Side-chain changes in a minibinder against a Vibrio LuxR-type regulator

The binder covers an exposed β-strand and a neighbouring helix of a LuxR C-terminal-related transcriptional regulator from an unclassified Vibrio. No binding experiments were done, and every structure and outcome described here is computed.

Target sequence: LVQSIKNLPLVWKNFETVVFNVPKRLTTDELLAFGLLKGLFYSEDSLEQVGEGLKGIVNGQNWLPRNVTSQLLHYYRNVINTHTAPATVDLTIRELQVLRCLQAGASNSQMAEELFVSEFTIKSHLYQIFKKLSVKNRVQAIAWADQNLMS

Starting binder, 67 residues: HLTPEDRVVERILRALARAAAHAPSNPVQRDVFPAGDFVWPLYSAPDRRGDRTIYVIRYRRRPRPGQ

Folding the sequences together gives this model.
Amino acid sequence: LVQSIKNLPLVWKNFETVVFNVPKRLTTDELLAFGLLKGLFYSEDSLEQVGEGLKGIVNGQNWLPRNVTSQLLHYYRNVINTHTAPATVDLTIRELQVLRCLQAGASNSQMAEELFVSEFTIKSHLYQIFKKLSVKNRVQAIAWADQNLMS
Amino acid sequence: HLTPEDRVVERILRALARAAAHAPSNPVQRDVFPAGDFVWPLYSAPDRRGDRTIYVIRYRRRPRPGQ
Repeated sequence: LVQSIKNLPLVWKNFETVVFNVPKRLTTDELLAFGLLKGLFYSEDSLEQVGEGLKGIVNGQNWLPRNVTSQLLHYYRNVINTHTAPATVDLTIRELQVLRCLQAGASNSQMAEELFVSEFTIKSHLYQIFKKLSVKNRVQAIAWADQNLMS
Repeated sequence: HLTPEDRVVERILRALARAAAHAPSNPVQRDVFPAGDFVWPLYSAPDRRGDRTIYVIRYRRRPRPGQ
């Protein structure tokens, strides 16, 4: 599922995603794998509910179930609170997630599995992290994280 | 009367109904919905658990000029 979605053509850099016919009780990792969610409709939602949600989405609104919004908000708040970087470092949220996994001792393979991306994508994030932090390797990146990301 | 937004919604609902009759094993582009400055490609993909087909639209909203 998530692997199949990752293989879709990425024509647009700043796209938003609407998913349909999904099961309830998706994990946070599954939700994040969809990318920038704008809307999410369960299998149990009626066509009337889907139509109403789509009208909102077309008009610029987000249409996410309350529990999904809470899951994502909780995740991002925890990432920001525990990963707040000094103002001079411009890591993306995804890069912070990768750095946190690295700090926890995860291998590239484990990060790829946990974040639902390829190892190539993990290596790409690590390259950007090392560049942005002005460090040369994993050990230095972990040391930076230990000193800068604890609240 | 139907607005342009209502027409896009109707087309998406119709495409979802058509796609429900055919569940391919790989991601397939099912339709494209041009509406103003939006491009709405519709894809269908199997659930990893194998018990349903998930439908995905990925789109880009054009930034409003001057705002």

At the start, the binder's third strand pairs with target residues E16 to F20, and its first helix lies against the target helix bearing L54, K55 and V58. All mutations below are in the binder.

(1) I12L alters a first-helix residue that rests on target L54. Relative to the starting design, it seems to leave predicted complex formation unaffected, and is not kept. Leucine makes the same contact, suggesting that either hydrophobic isomer serves.

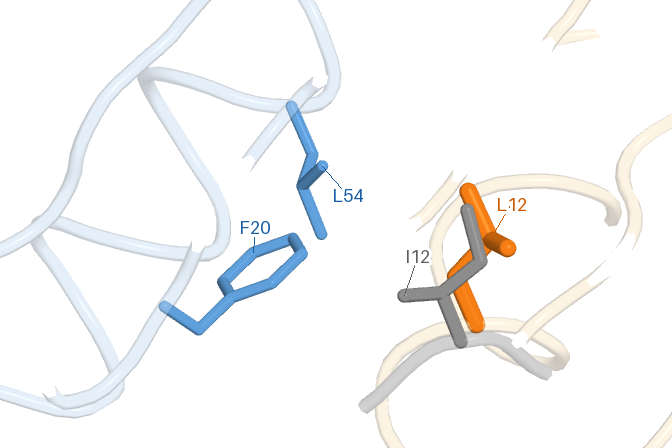
I12L near target F20 and L54, with the old side chain gray, the new one orange and target residues blue. These views use one predicted model apiece and draw its polar contacts as dashes; only those that persist from model to model count as bonds in the text.

(2) R58E reverses the charge of a third-strand residue lying against target F15 and T17. Under this variant, the predicted interaction is about the same, so R58 stays. The binder adopts a different pose, with glutamate against target F20, which makes this a poor test of charge at the original site.

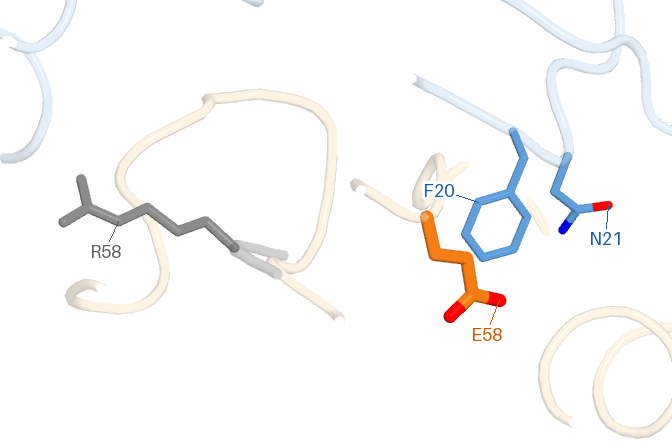
R58E with target F20 and N21, the old binder overlaid on the new pose.

(3) L16V shortens a first-helix side chain touching target F20. Given this mutation, the model expects essentially unaltered binding, and it is set aside. Valine still reaches F20, so the smaller hydrophobe apparently suffices.

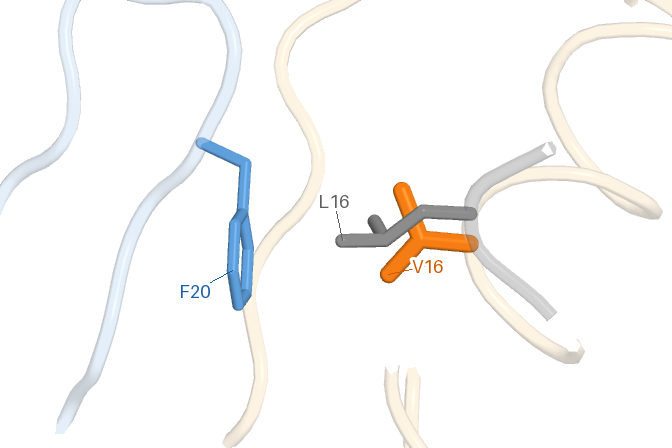
L16V beside target F20.

(4) E5Q removes a first-helix charge next to target V58. It seems to make little difference to predicted complex formation and is not adopted. Glutamine also rests on V58, a contact that probably needs no charge.

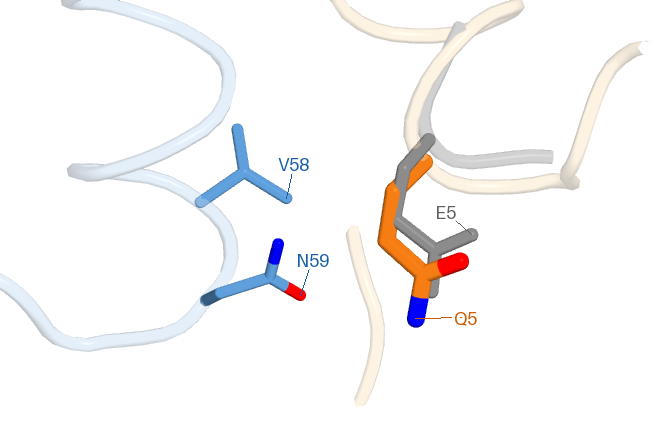
E5Q with target V58 and N59.

(5) R58K replaces the arginine against target F15 and T17 with another cation. The predicted interaction is favoured, and this becomes the best design so far. Lysine retains both contacts, reaches target W12, and hydrogen-bonds to target T17 and the backbone of F34. Its compact amino group may fit among these acceptors better than a broad guanidinium.

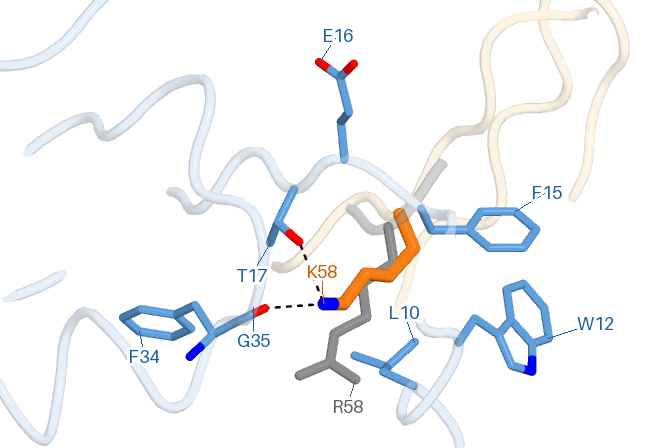
R58K among target W12, F15, T17 and F34.

(6) Y59F/R60E changes two third-strand residues. Y59 pairs with the backbone of target E16 and touches V18, K38 and I57, while R60 rests on target F15. Given both, the model expects improved binding, and both are carried forward. Their contacts persist in a shifted pose, and F59 adds target T17. Binder R48 and I54 reach target E30 and F34 respectively, though K58 loses T17. Shedding a hydroxyl or reducing positive charge could help, but the two effects cannot be separated.

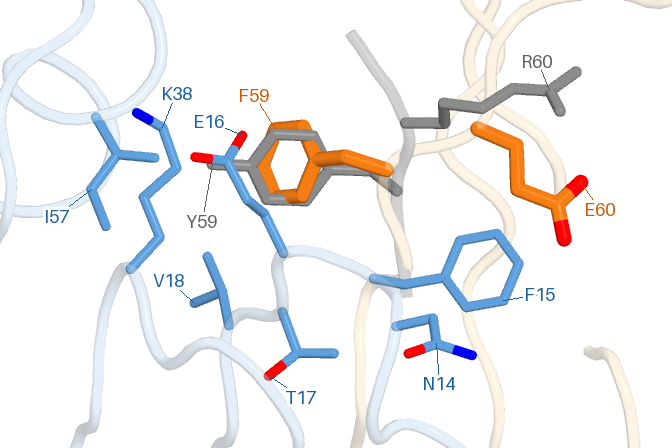
Y59F/R60E with target F15, E16, T17, V18, K38 and I57.

(7) E60F puts an aromatic ring in place of the glutamate on target F15. Relative to the best design so far, it seems to disfavour complex formation in the model and is dropped. The F15 contact remains, but binder V56 and F59 lose target T17 as K58 regains it. This position may suit a polar residue better.

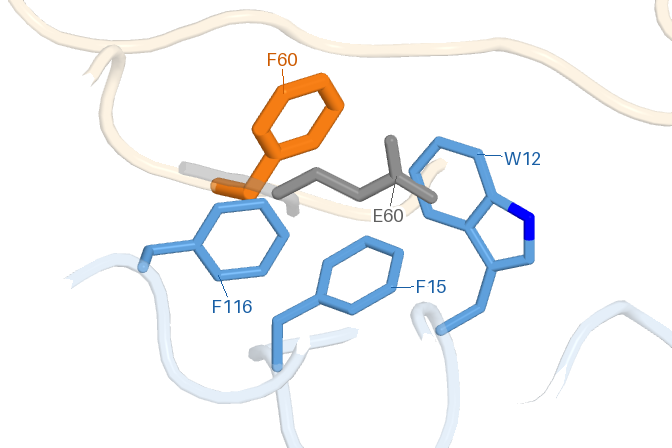
E60F with target W12, F15 and F116, the old binder overlaid on the new pose.

(8) I54K introduces a charge where the third strand meets target V22 and F34. Under this variant, the predicted interaction is strongly disfavoured, so I54 stays. Lysine touches both residues, but placing a charged group against such nonpolar neighbours probably costs hydration without compensation.

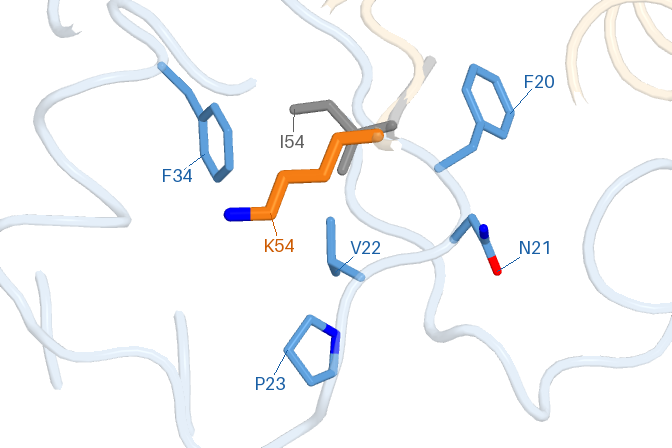
I54K with target F20, V22 and F34, the old binder overlaid on the new pose.

(9) T53S/F59S alters both ends of the paired strand. T53 makes a backbone hydrogen bond to target N21, and F59 pairs with target E16 while touching T17, V18, K38 and I57. The model expects greatly diminished binding, and the pair is rejected. The binder can no longer be placed reliably. Lost aromatic packing and serine's weaker strand preference are plausible causes, but neither mutation can be singled out.

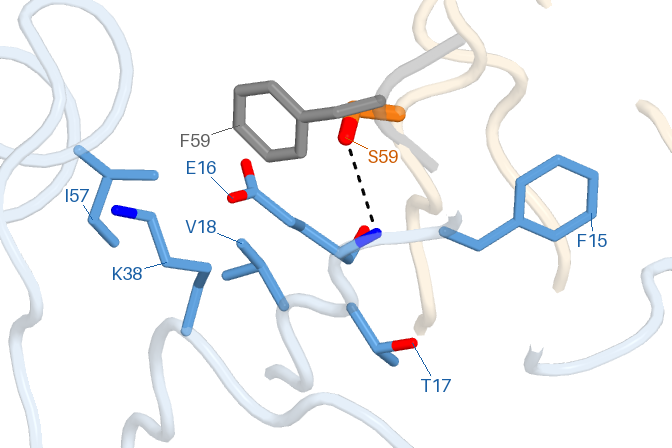
F59S with target E16, T17, V18, K38 and I57.

(10) P27G changes a loop proline that only grazes target L10. It probably disfavours predicted complex formation and is not kept. Glycine has no lasting target contact, and in the shifted pose binder W40 loses target V58 and binder I54 loses target F34. A more flexible loop may be responsible.

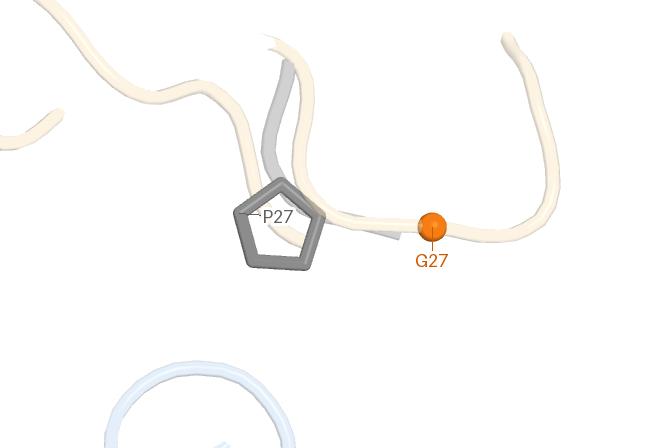
P27G, with the old binder overlaid on the new pose and no target residue close enough to draw.

(11) P41T replaces a second-strand proline that has no persistent target contact. The predicted interaction is favoured, making this the best design so far. Threonine does not engage the target either, but binder V8 gains target V58 and binder P27 gains target S4 and L8, while some other contacts lapse. The benefit is presumably indirect, since threonine suits strands and restores the backbone NH that proline lacks.

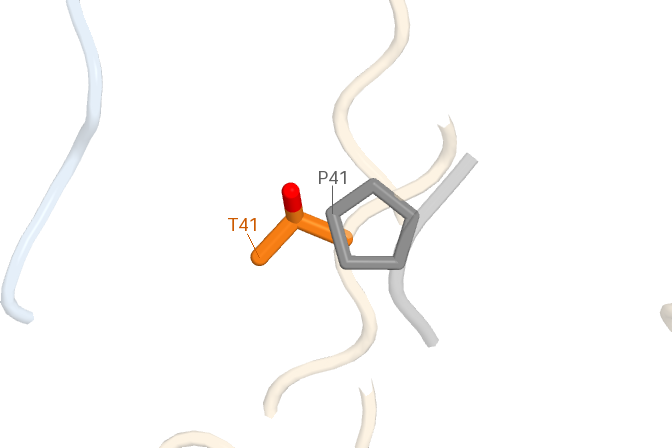
P41T, with no target residue close enough to draw.

(12) D6H replaces the first-helix aspartate that forms a salt bridge with target K55. Given this mutation, the model expects diminished binding, so D6 stays. Histidine hardly reaches K55 and, being mostly neutral, probably cannot replace the charge pairing.

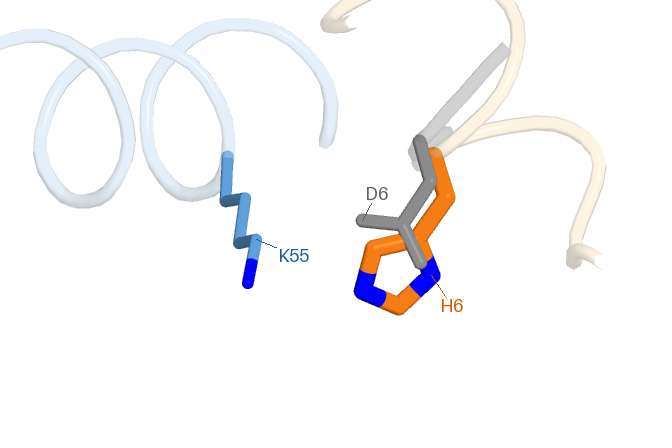
D6H beside target K55.

(13) F59N removes the ring lying against target E16, V18, K38 and I57. Relative to the best design so far, it seems to disfavour predicted complex formation and is discarded. Asparagine keeps the backbone bond to E16 but none of the packing, suggesting that the ring contributes beyond strand pairing.

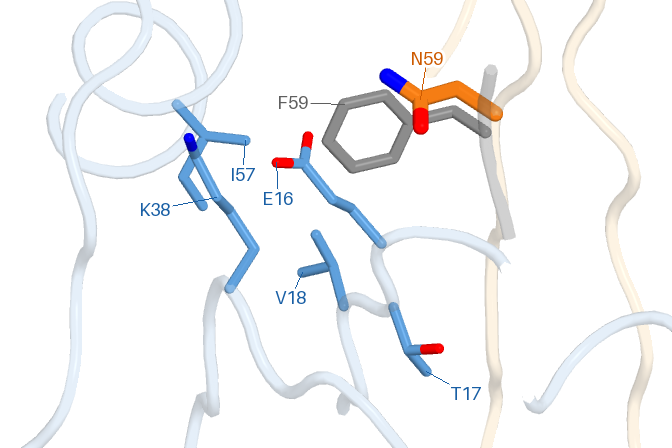
F59N with target E16, V18, K38 and I57.

(14) P27I changes the loop proline, which now touches target S4, N7 and L8. Under this variant, the predicted interaction is favoured, and it becomes the best design so far. Isoleucine holds no steady target contact. Binder Y43 moves from target L8, P9 and L10 to V11 and W12, and binder R48 forms a salt bridge with target E30. A branched residue may shape the loop more suitably than proline or glycine.

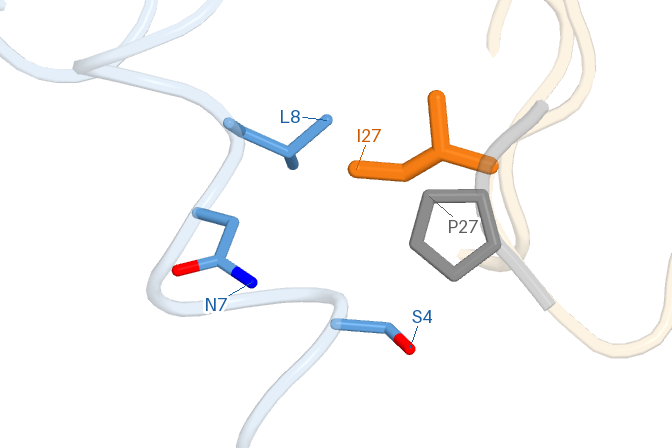
P27I near target S4, N7 and L8.

(15) T53V swaps a hydroxyl for a methyl at the third-strand residue whose backbone bonds to target N21. The model expects much weaker binding, so T53 stays. The backbone bond survives, while binder R48 loses its salt bridge to target E30 and binder L13 loses target L47. The local contacts do not explain so large an effect.

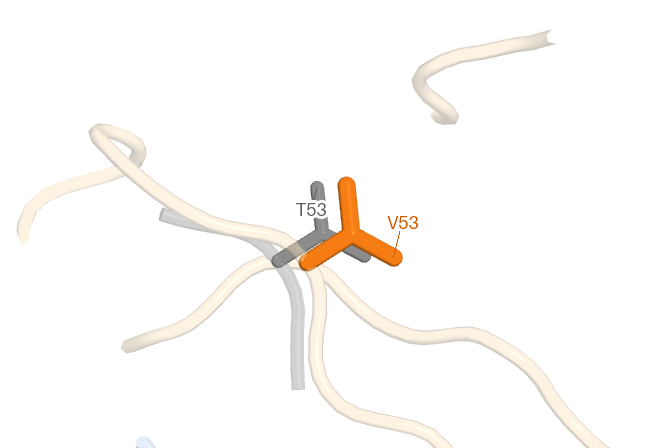
T53V, with no target residue close enough to draw.

(16) D6Y substitutes an aromatic residue for the salt-bridge partner of target K55. It seems to disfavour complex formation in the model and is dropped. Tyrosine finds no stable target contact, and as with histidine, the missing charge pair is the likely cause.

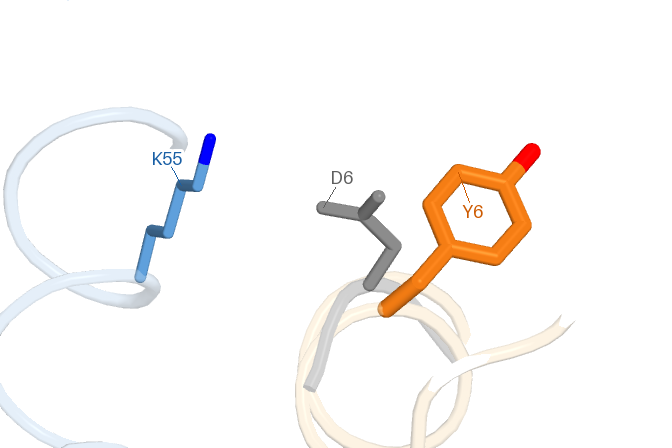
D6Y near target K55.

(17) I57Q makes polar a third-strand residue that pairs with the backbone of target V18 and rests on F20. The predicted interaction is strongly disfavoured, so I57 stays. The pose shifts, glutamine touches target T17 instead, and the salt bridge from binder D6 to target K55 disappears. A branched hydrophobe against F20 probably helps hold the strands in register.

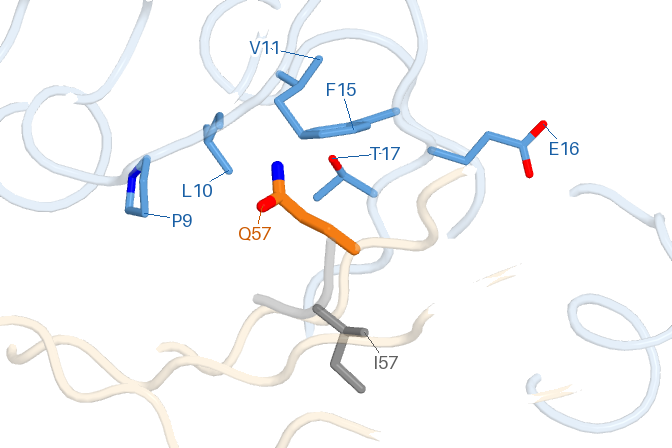
I57Q with target F15, E16 and T17, the old binder overlaid on the new pose.

The best design overall is design 14, carrying P27I/P41T/R58K/Y59F/R60E. Its predicted binding is far better than that of the start, and its interface is modelled with confidence.

Final sequence: HLTPEDRVVERILRALARAAAHAPSNIVQRDVFPAGDFVWTLYSAPDRRGDRTIYVIKFERRPRPGQ

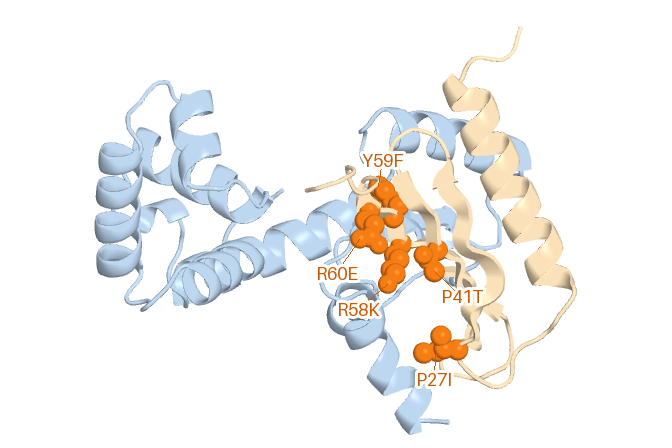
The final complex, with the target pale blue, the binder pale orange and the mutated side chains as orange spheres.

The predictions favour a binder that extends the target's sheet, with the backbones of binder residues 55, 57 and 59 paired to target F20, V18 and E16. Along this strand they favour hydrophobes at 54, against target V22 and F34, and at 57, against target F20. They also favour an aromatic ring at 59, lysine at 58 near target W12 and F15, threonine at 53, and glutamate over phenylalanine at 60.

On the binder helix, the model prefers aspartate at 6, opposite target K55, while tolerating conservative changes at 5, 12 and 16, which meet target V58, L54 and F20. Away from direct contact, it prefers isoleucine at 27 and threonine at 41 to proline. The changes predicted to be worth avoiding are polar or charged side chains at 54 and 57, small polar ones at 59, valine at 53, loss of the acid at 6 and, less certainly, glycine at 27.